Mutating a helical minibinder against a HigB family toxin

The target was a HigB family toxin from Bacteroidota, the toxic partner in a type II toxin-antitoxin system, and the sequence used may be only one domain of it. The binding site spanned several strands, their neighboring loops and the C-terminal tail.

Target sequence: MKVHLIKESTIDRFTLDHARSKSSFDEWLKKLKTAIWHSPADIRGSYPAADLLGNGSDRVIFDIGGNNYHMVCKYFFGPNRVHLSICWIGTHAEYTHLCRRGLQYPIYIY

The starting binder had 77 residues and met the target with two helices: LSEALTLRISEAFDREFDAFKARVMREAAELARRLRASGLGLSEREVAELVSEYVHRRSLEFFRDFDRRGEAEIRRQ

Structure prediction before any mutation:
């Protein structure tokens, strides 16, 4: 199934504040346009470093620009498309802080 | 944004999104049944594409509404 990205504006806002991240997100977006996923495991076929959180969370963490930025998404496998929603983006330091509090599982920021 | 408010909004998001997912999948199944019964001669591929477009539109509406309500809650604090 092809991927529908939801809340791409979150990337736009983040790259305005972090201009050096723009090319890395553009590469991520380019690969997403050709992604075909039938199950959550296939996400790692497209993005080998992706971290599937499990525990019924339906969440995946993407590394952007190597280890510089992290993006938390929630996926929903619909009838003919995967719907991928961006829940949070931050620097590695912000992500480390998020994870110390266990917030990678519930986090959603506009 | 305080940690307590972030958690409250995040927990509401997970709860509301899970309910929305269940609801939109039921609506999608009903739409597919109506399209197949329509007499329009739609292929299974065409039915799937139309239903997928519906689910996507409904998903965009969910996020827009949730974000609007979340922004109002943040301003109230």
């Amino acid at each position: 199934m092809k991927v529908h990205l939801i809340k791409e504006s979150t990337i736009d806002r983040f790259t305005l504040d972090h201009a050096r991240s723009k090319s890395s997100f553009d590469e991520w977006l380019k690969k997403l346009k050709t992604a075909i996923w039938h199950s959550p495991a296939d996400i790692r076929g497209s993005y080998p470093a992706a971290d599937l959180l499990g525990n019924g969370s339906d969440r995946v963490i993407f590394d952007i620009g190597g280890n510089n930025y992290h993006m938390v998404c929630k996926y929903f496998f619909g009838p003919n498309r995967v719907h991928l929603s961006i829940c949070w983006i931050g620097t590695h330091a912000e992500y480390t802080h998020l994870c110390r509090r266990g917030l990678q599982y519930p986090i959603y920021i506009y | 944004l305080s940690e307590a408010l972030t958690l409250r909004i995040s927990e509401a998001f997970d709860r509301e999104f899970d309910a929305f997912k269940a609801r939109v999948m039921r609506e999608a199944a009903e739409l597919a049944r109506r399209l197949r019964a329509s007499g329009l001669g739609l292929s299974e591929r065409e039915v799937a594409e139309l239903v997928s477009e519906y689910v996507h539109r409904r998903s965009l509406e969910f996020f827009r509404d949730f974000d609007r309500r979340g922004e109002a809650e943040i301003r109230r604090q």

All structures and binding effects here were model predictions, so experiments might show something different. Each variant was compared with its parent, the best design up to that point, and only improvements were carried forward.

The first variant was E3T/D67Y. Binder Glu3 had formed a salt bridge with target Arg101, while Asp67 paired with target Lys7, hydrogen-bonded to Tyr108 and lay against Tyr110. Following these mutations, the target was predicted to be bound far worse than by the parent. No reliable bound arrangement emerged. Losing charge pairs at both ends of the interface may have been responsible, as may the bulk of the tyrosine.

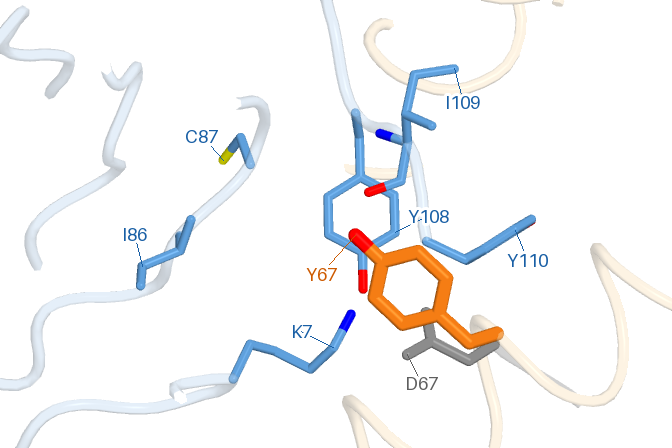
D67Y laid onto the parent's pose, with the old side chain gray, the new one orange, and target residues including Lys7, Tyr108 and Tyr110 blue. The close-ups each come from a single predicted structure, whose polar contacts are dashed; the text follows the consensus of the predictions, so the two can differ.

D14N altered a binder aspartate that formed salt bridges with target Arg59 and Lys74. According to the structural model, it increased binding, and the variant became the parent. Asn14 hydrogen-bonded to Arg59 and to the backbone of target Pro106. An amide can donate hydrogen bonds as well as accept them, which probably suited this spot better than a carboxylate did.

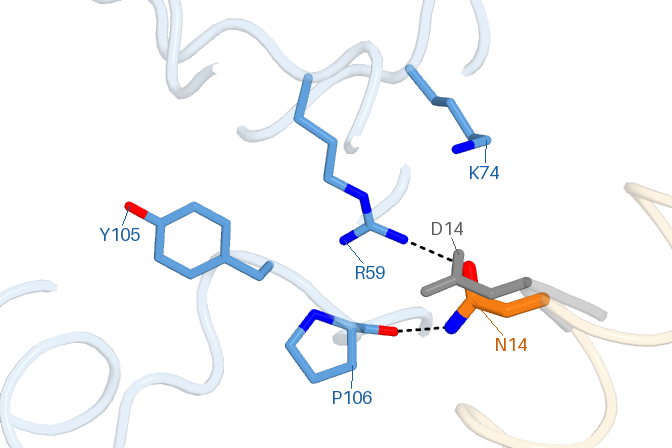
D14N with target Arg59, Lys74, Tyr105 and Pro106.

S52D/F63H changed binder Ser52, which rested on target Asn80, and Phe63, which lay against target Ile6, Ser85 and Tyr108. The result was likely a better binder and was carried forward. Asp52 formed a salt bridge with target Arg81, which lost its pairing with binder Glu49. His63 gave up Tyr108 but stayed on Ile6 and hydrogen-bonded to Ser85. Either new polar interaction could have supplied the gain.

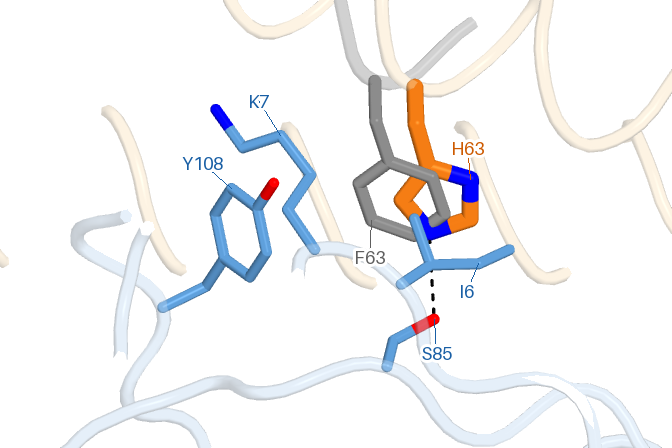
F63H with target Ile6, Lys7, Ser85 and Tyr108.

F13V shortened the binder side chain that leaned on target Tyr108. This mutation was predicted to hinder binding severely, and the model could no longer place the binder with confidence. Valine was probably too small to replace the broad contact between the aromatic rings.

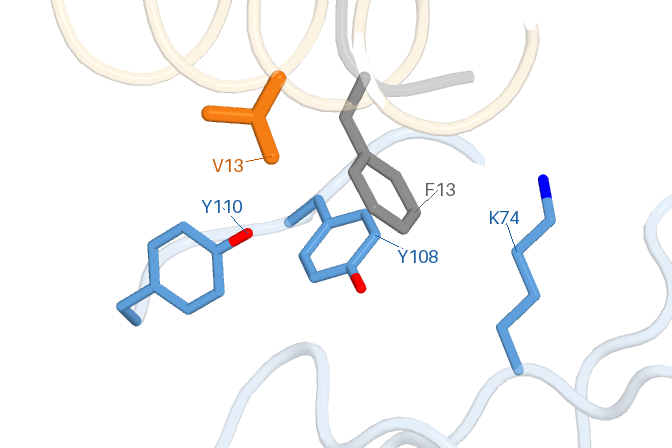
F13V with target Lys74, Tyr108 and Tyr110.

I9T replaced a binder isoleucine that only grazed target Tyr108. By the model's reckoning, the variant was a weaker binder than the parent. Thr9 made the same marginal contact. Elsewhere, binder Thr6 left target Ile109 and binder Leu60 left target Ile6, while other contacts formed, so the cause was unclear.

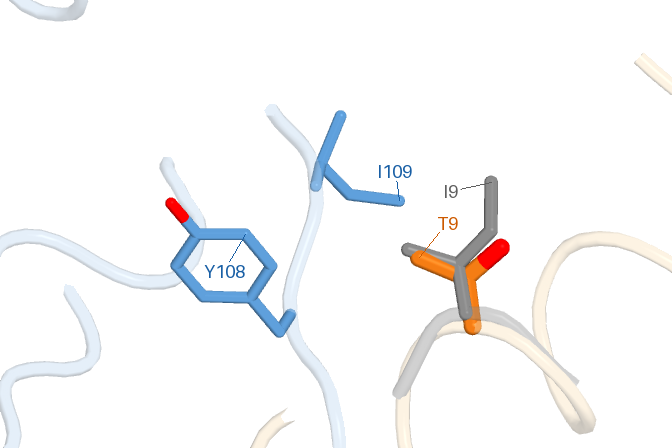
I9T with target Tyr108 and Ile109.

Next came S10I/F17M/D52T. Binder Ser10 touched target Ile107 and hydrogen-bonded to the Tyr108 backbone, Phe17 covered target Lys74 and Phe76, and Asp52 paired with target Arg81. This form was predicted to grip the target far less tightly, and it had no dependable pose. A hydroxyl, an aromatic ring and a charge had gone together, so no single loss could be blamed.

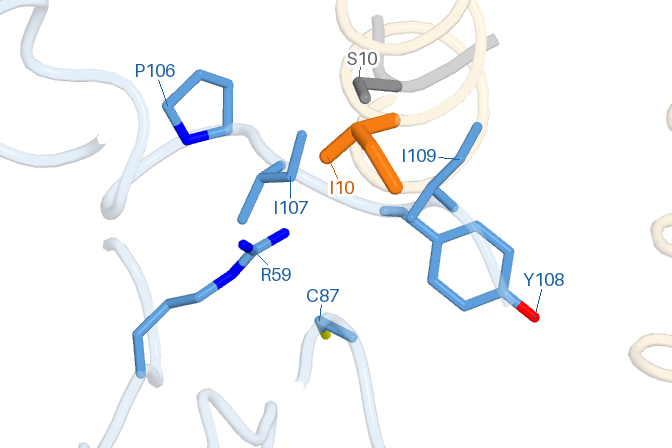
S10I laid onto the parent's pose, near target Pro106, Ile107 and Tyr108.

L60D put an acid in place of the binder leucine that touched target Ile6. After this mutation, the target was expected to be bound better, making the variant the new parent. Asp60 hydrogen-bonded to target His4, as did binder His56, and binder Val55 regained contact with target His83. Giving the His4 ring a polar partner was apparently worth more than the hydrophobic contact it replaced.

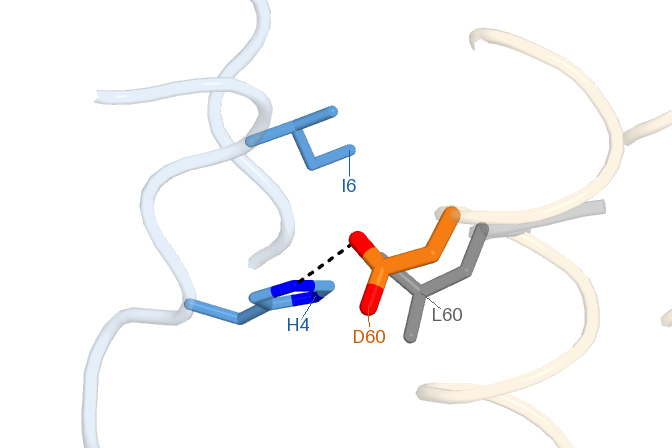
L60D with target His4 and Ile6.

A48E/H56I/S59V changed three residues on the binder's second helix. Ala48 brushed target Asn80, His56 hydrogen-bonded to target His4, and Ser59 sat loosely over target His4, Ile6, Phe76 and His83. In the model, the combination increased binding, and it was adopted. Glu48 lay against Asn80 with a backbone hydrogen bond, Ile56 rested on His4 and target Arg81, and Val59 fitted against the residues that serine had hardly reached. Binder Asp18 also gained a salt bridge with target Lys74. Better filling of the space over the strands was a plausible reason, although no mutation was tested alone.

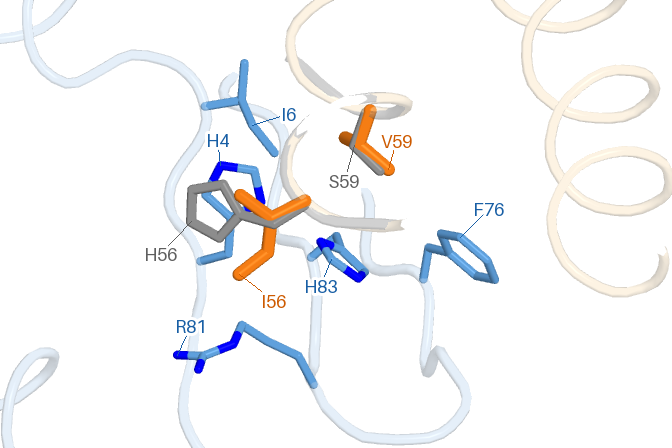
S59V and H56I with target His4, Ile6, Phe76, Arg81 and His83.

In the parent of N14Q/K21Y/I56M, binder Asn14 linked target Arg59 and Pro106, Lys21 paired with target Asp58 and touched Phe76, and Ile56 lay on target His4 and Arg81. The variant was likely a much poorer binder. Met56 kept the same partners, but Gln14 lost the asparagine's hydrogen bonds and Tyr21 made only glancing contacts. Binder Phe17 and Asp18 also parted from target Lys74, suggesting that the trouble lay mainly along the first helix.

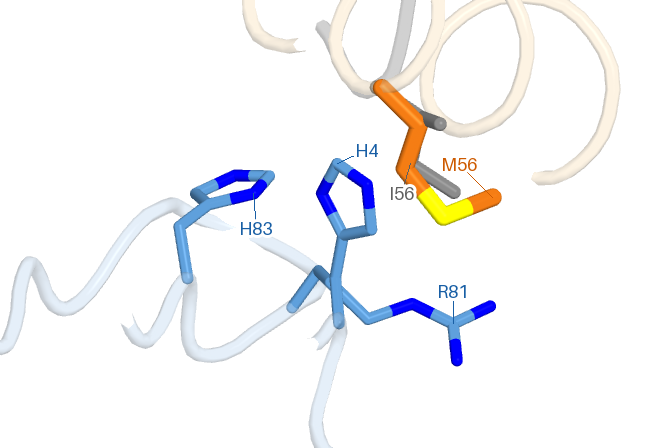
I56M with target His4, Arg81 and His83.

I56E/D60R changed binder Ile56, against target His4 and Arg81, and Asp60, hydrogen-bonded to His4. The pair was computed to hinder binding. Glu56 gained a salt bridge with Arg81, but Arg60 scarcely reached His4, and binder Val59 lost contact with it too. The new charge pair apparently did not make up for the looser hold on this histidine.

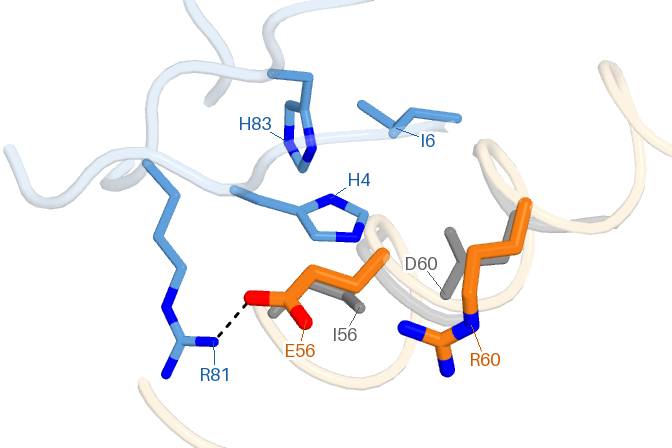
I56E and D60R with target His4, Ile6, Arg81 and His83.

E3H/K21R replaced binder Glu3 and Lys21, the salt-bridge partners of target Arg101 and Asp58 respectively. The model judged it about as good a binder as the parent, which was retained. His3 moved onto target Leu103, while Arg21 kept the lysine's contacts and added a hydrogen bond to the backbone of target Tyr75. Either the Arg101 bridge mattered little or the new contacts offset its loss.

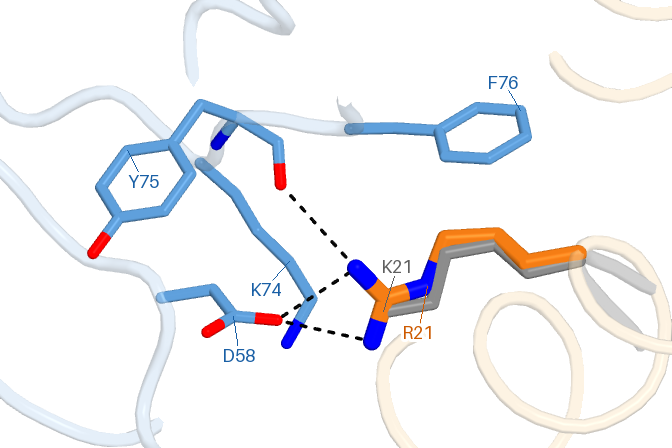
K21R with target Asp58, Lys74, Tyr75 and Phe76.

K21E/V55I reversed the charge of binder Lys21, which lay by target Asp58, Lys74 and Phe76, and enlarged Val55, which touched target Pro79 and His83. This form was predicted to grip about as tightly as the parent. Ile55 kept the valine's contacts, and Glu21 stayed on Phe76 despite now facing the like charge of Asp58. With both an acid and a base nearby on the target, either charge at position 21 may have been a compromise.

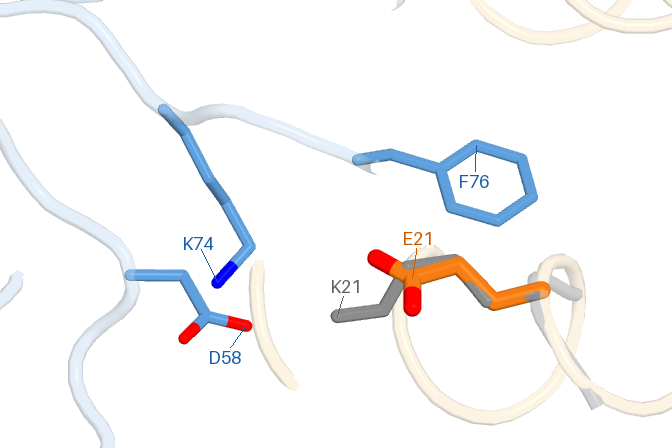
K21E with target Asp58, Lys74 and Phe76.

F13I/F17E/V51M changed binder Phe13, on target Tyr108, Phe17, on target Lys74 and Phe76, and Val51, at the fringe of target Pro79 and Asn80. With these mutations, the target was predicted to be bound far worse. Ile13 still touched Tyr108, and Met51 settled on Pro79. Glu17 paired with Lys74 and hydrogen-bonded to Tyr108, but no longer covered Phe76. The added polar contacts were probably poor compensation for the two aromatic rings.

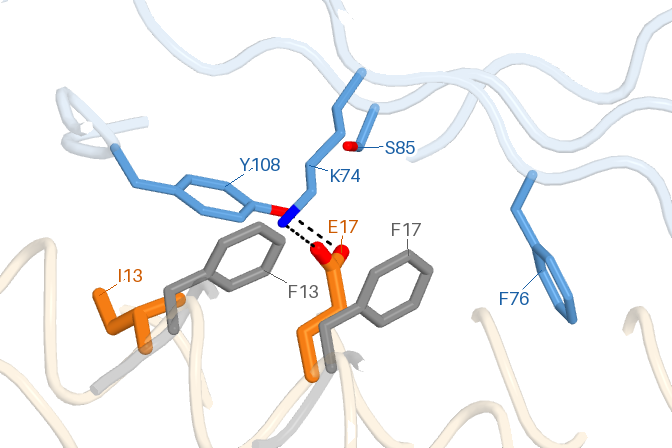
F17E and F13I with target Lys74, Phe76, Ser85 and Tyr108.

M25F/V51I altered binder Met25, which lay across target Phe76, Gly78 and Pro79, and the loosely engaged Val51. According to the model, binding was essentially unaffected. Phe25 covered the same residues as methionine, and Ile51 only skimmed target Asn80. This edge of the site seemed to accept larger hydrophobic groups without rewarding them.

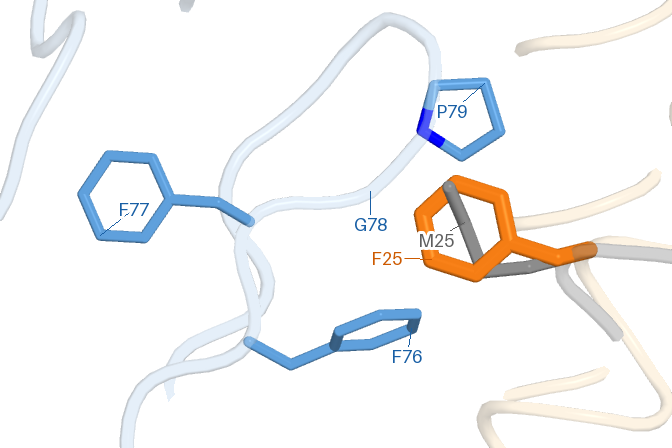
M25F with target Phe76, Phe77, Gly78 and Pro79.

F17I/I56Q/H63K replaced binder Phe17, on target Lys74 and Phe76, Ile56, on target His4 and Arg81, and His63, on target Ile6 and Ser85. It was likely a far poorer binder, and no convincing complex was found. Losing the Phe17 ring or the hydrogen bond to Ser85 could have contributed, as could placing a lysine near target Lys7.

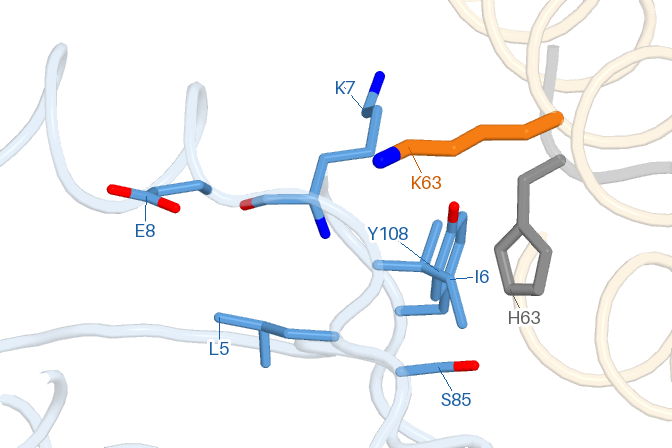
H63K laid onto the parent's pose, near target Ile6, Lys7, Ser85 and Tyr108.

E48Q removed the charge from the binder residue that touched target Asn80 and made a backbone hydrogen bond with it. The mutation was roughly neutral for predicted binding. Gln48 kept those contacts and added another hydrogen bond to Asn80, while binder Asp67 slipped from target Tyr110. The charge at position 48 therefore appeared dispensable.

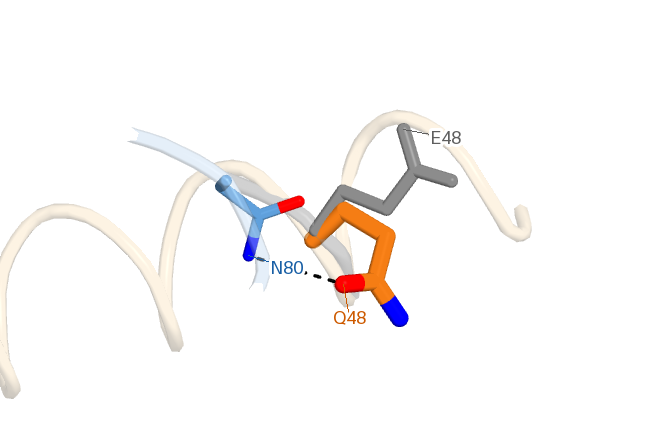
E48Q with target Asn80.

F13L substituted leucine for the binder ring that rested on target Tyr108. By the model's reckoning, this variant was a weaker binder. Leu13 still touched Tyr108, but binder Glu3, Thr6 and Asp18 lost contacts along the same helix. The penalty was milder than with valine, suggesting that bulk helped here and that a flat ring seated the helix best.

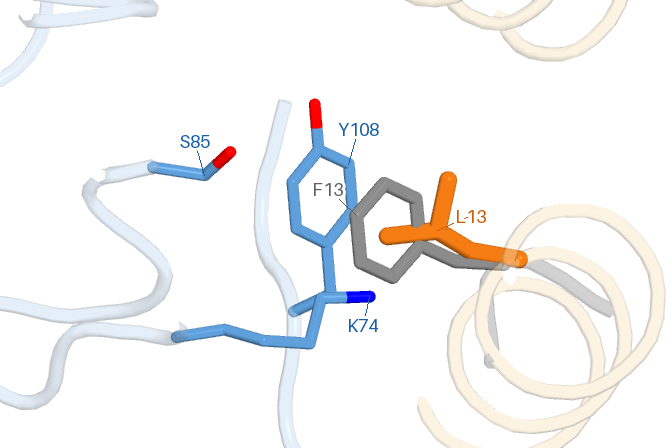
F13L with target Lys74, Ser85 and Tyr108.

E3D/S10R shortened binder Glu3, the partner of target Arg101, and enlarged Ser10, which touched target Ile107 and hydrogen-bonded to the Tyr108 backbone. This form was expected to grip less tightly. Asp3 made no lasting contact, and Arg10 lay on target Pro106 and Ile107 without the serine's hydrogen bond. Binder Asn14 also lost its bond to Pro106. Since an earlier variant had tolerated losing Glu3, the bulky arginine was the likelier cause.

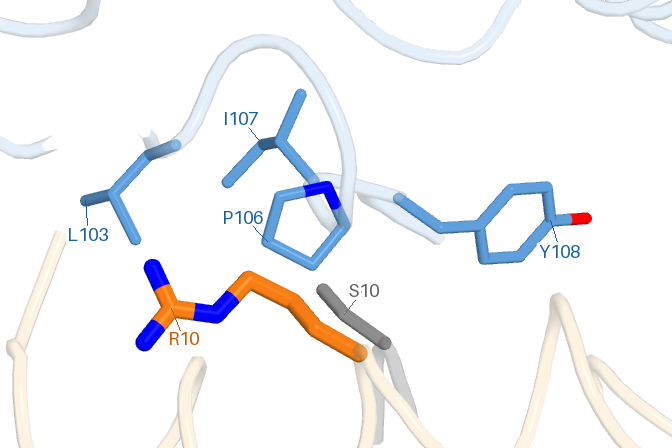
S10R with target Leu103, Pro106, Ile107 and Tyr108.

L7A/D18S trimmed binder Leu7, by now only lightly touching target Leu103, and Asp18, which paired with target Lys74. Following these mutations, the target was predicted to be bound about as well as by the parent. Neither new residue made a steady contact, so both old interactions had probably contributed little.

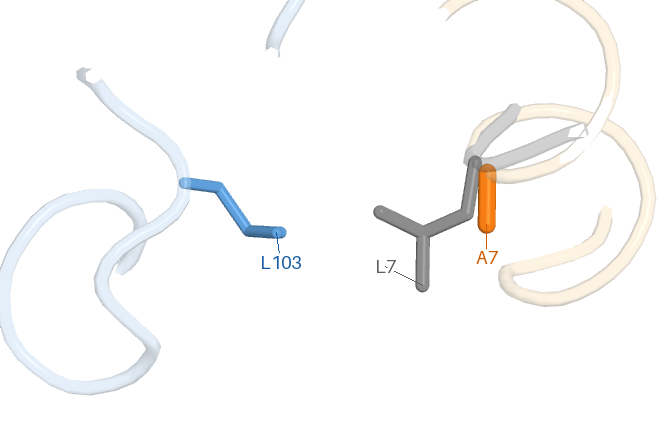
L7A with target Leu103.

The best design overall carried D14N/A48E/S52D/H56I/S59V/L60D/F63H. It was predicted to bind far better than the starting binder, and its interface was modelled with confidence.

Final sequence: LSEALTLRISEAFNREFDAFKARVMREAAELARRLRASGLGLSEREVEELVDEYVIRRVDEFHRDFDRRGEAEIRRQ

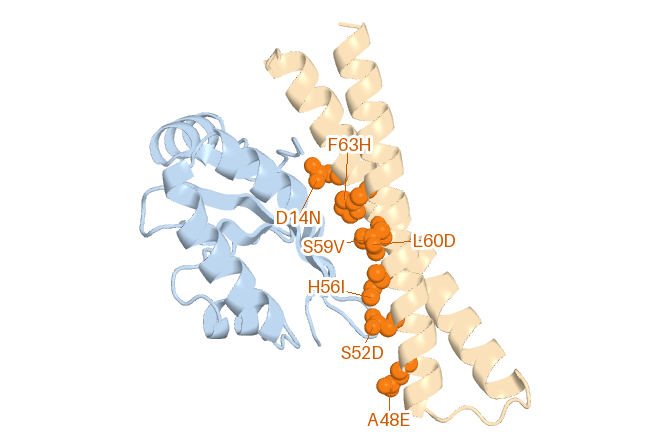
The final complex, with the target pale blue, the binder pale orange and the side chains that differ from the start shown as orange spheres.

On the binder's first helix, the predictions favored phenylalanine at position 13 against target Tyr108, and probably also at 17 against target Lys74 and Phe76. Beside these rings they favored short polar residues able to bond to the backbone of the target's tail, namely Ser10 and Asn14. On the second helix, they favored branched hydrophobic residues at 56 and 59 over the target's strands, with Asp52 facing target Arg81, Asp60 bonded to target His4 and His63 bonded to target Ser85. Binder Asp67, next to target Lys7 and Tyr108, also seemed worth keeping. Apart from the choices at 13, 14 and 60, these preferences rested on combined mutations and were less certain.

Binder positions 3, 7, 18, 21, 25, 48, 51 and 55 each accepted at least one substitution with little predicted effect. The predictions argued against aliphatic or acidic replacements for the two central phenylalanines, longer side chains at 10 and 14, threonine at 9, and basic residues at 60 or 63. For this target they tended to favor close packing and well-placed hydrogen bonds over simply adding salt bridges.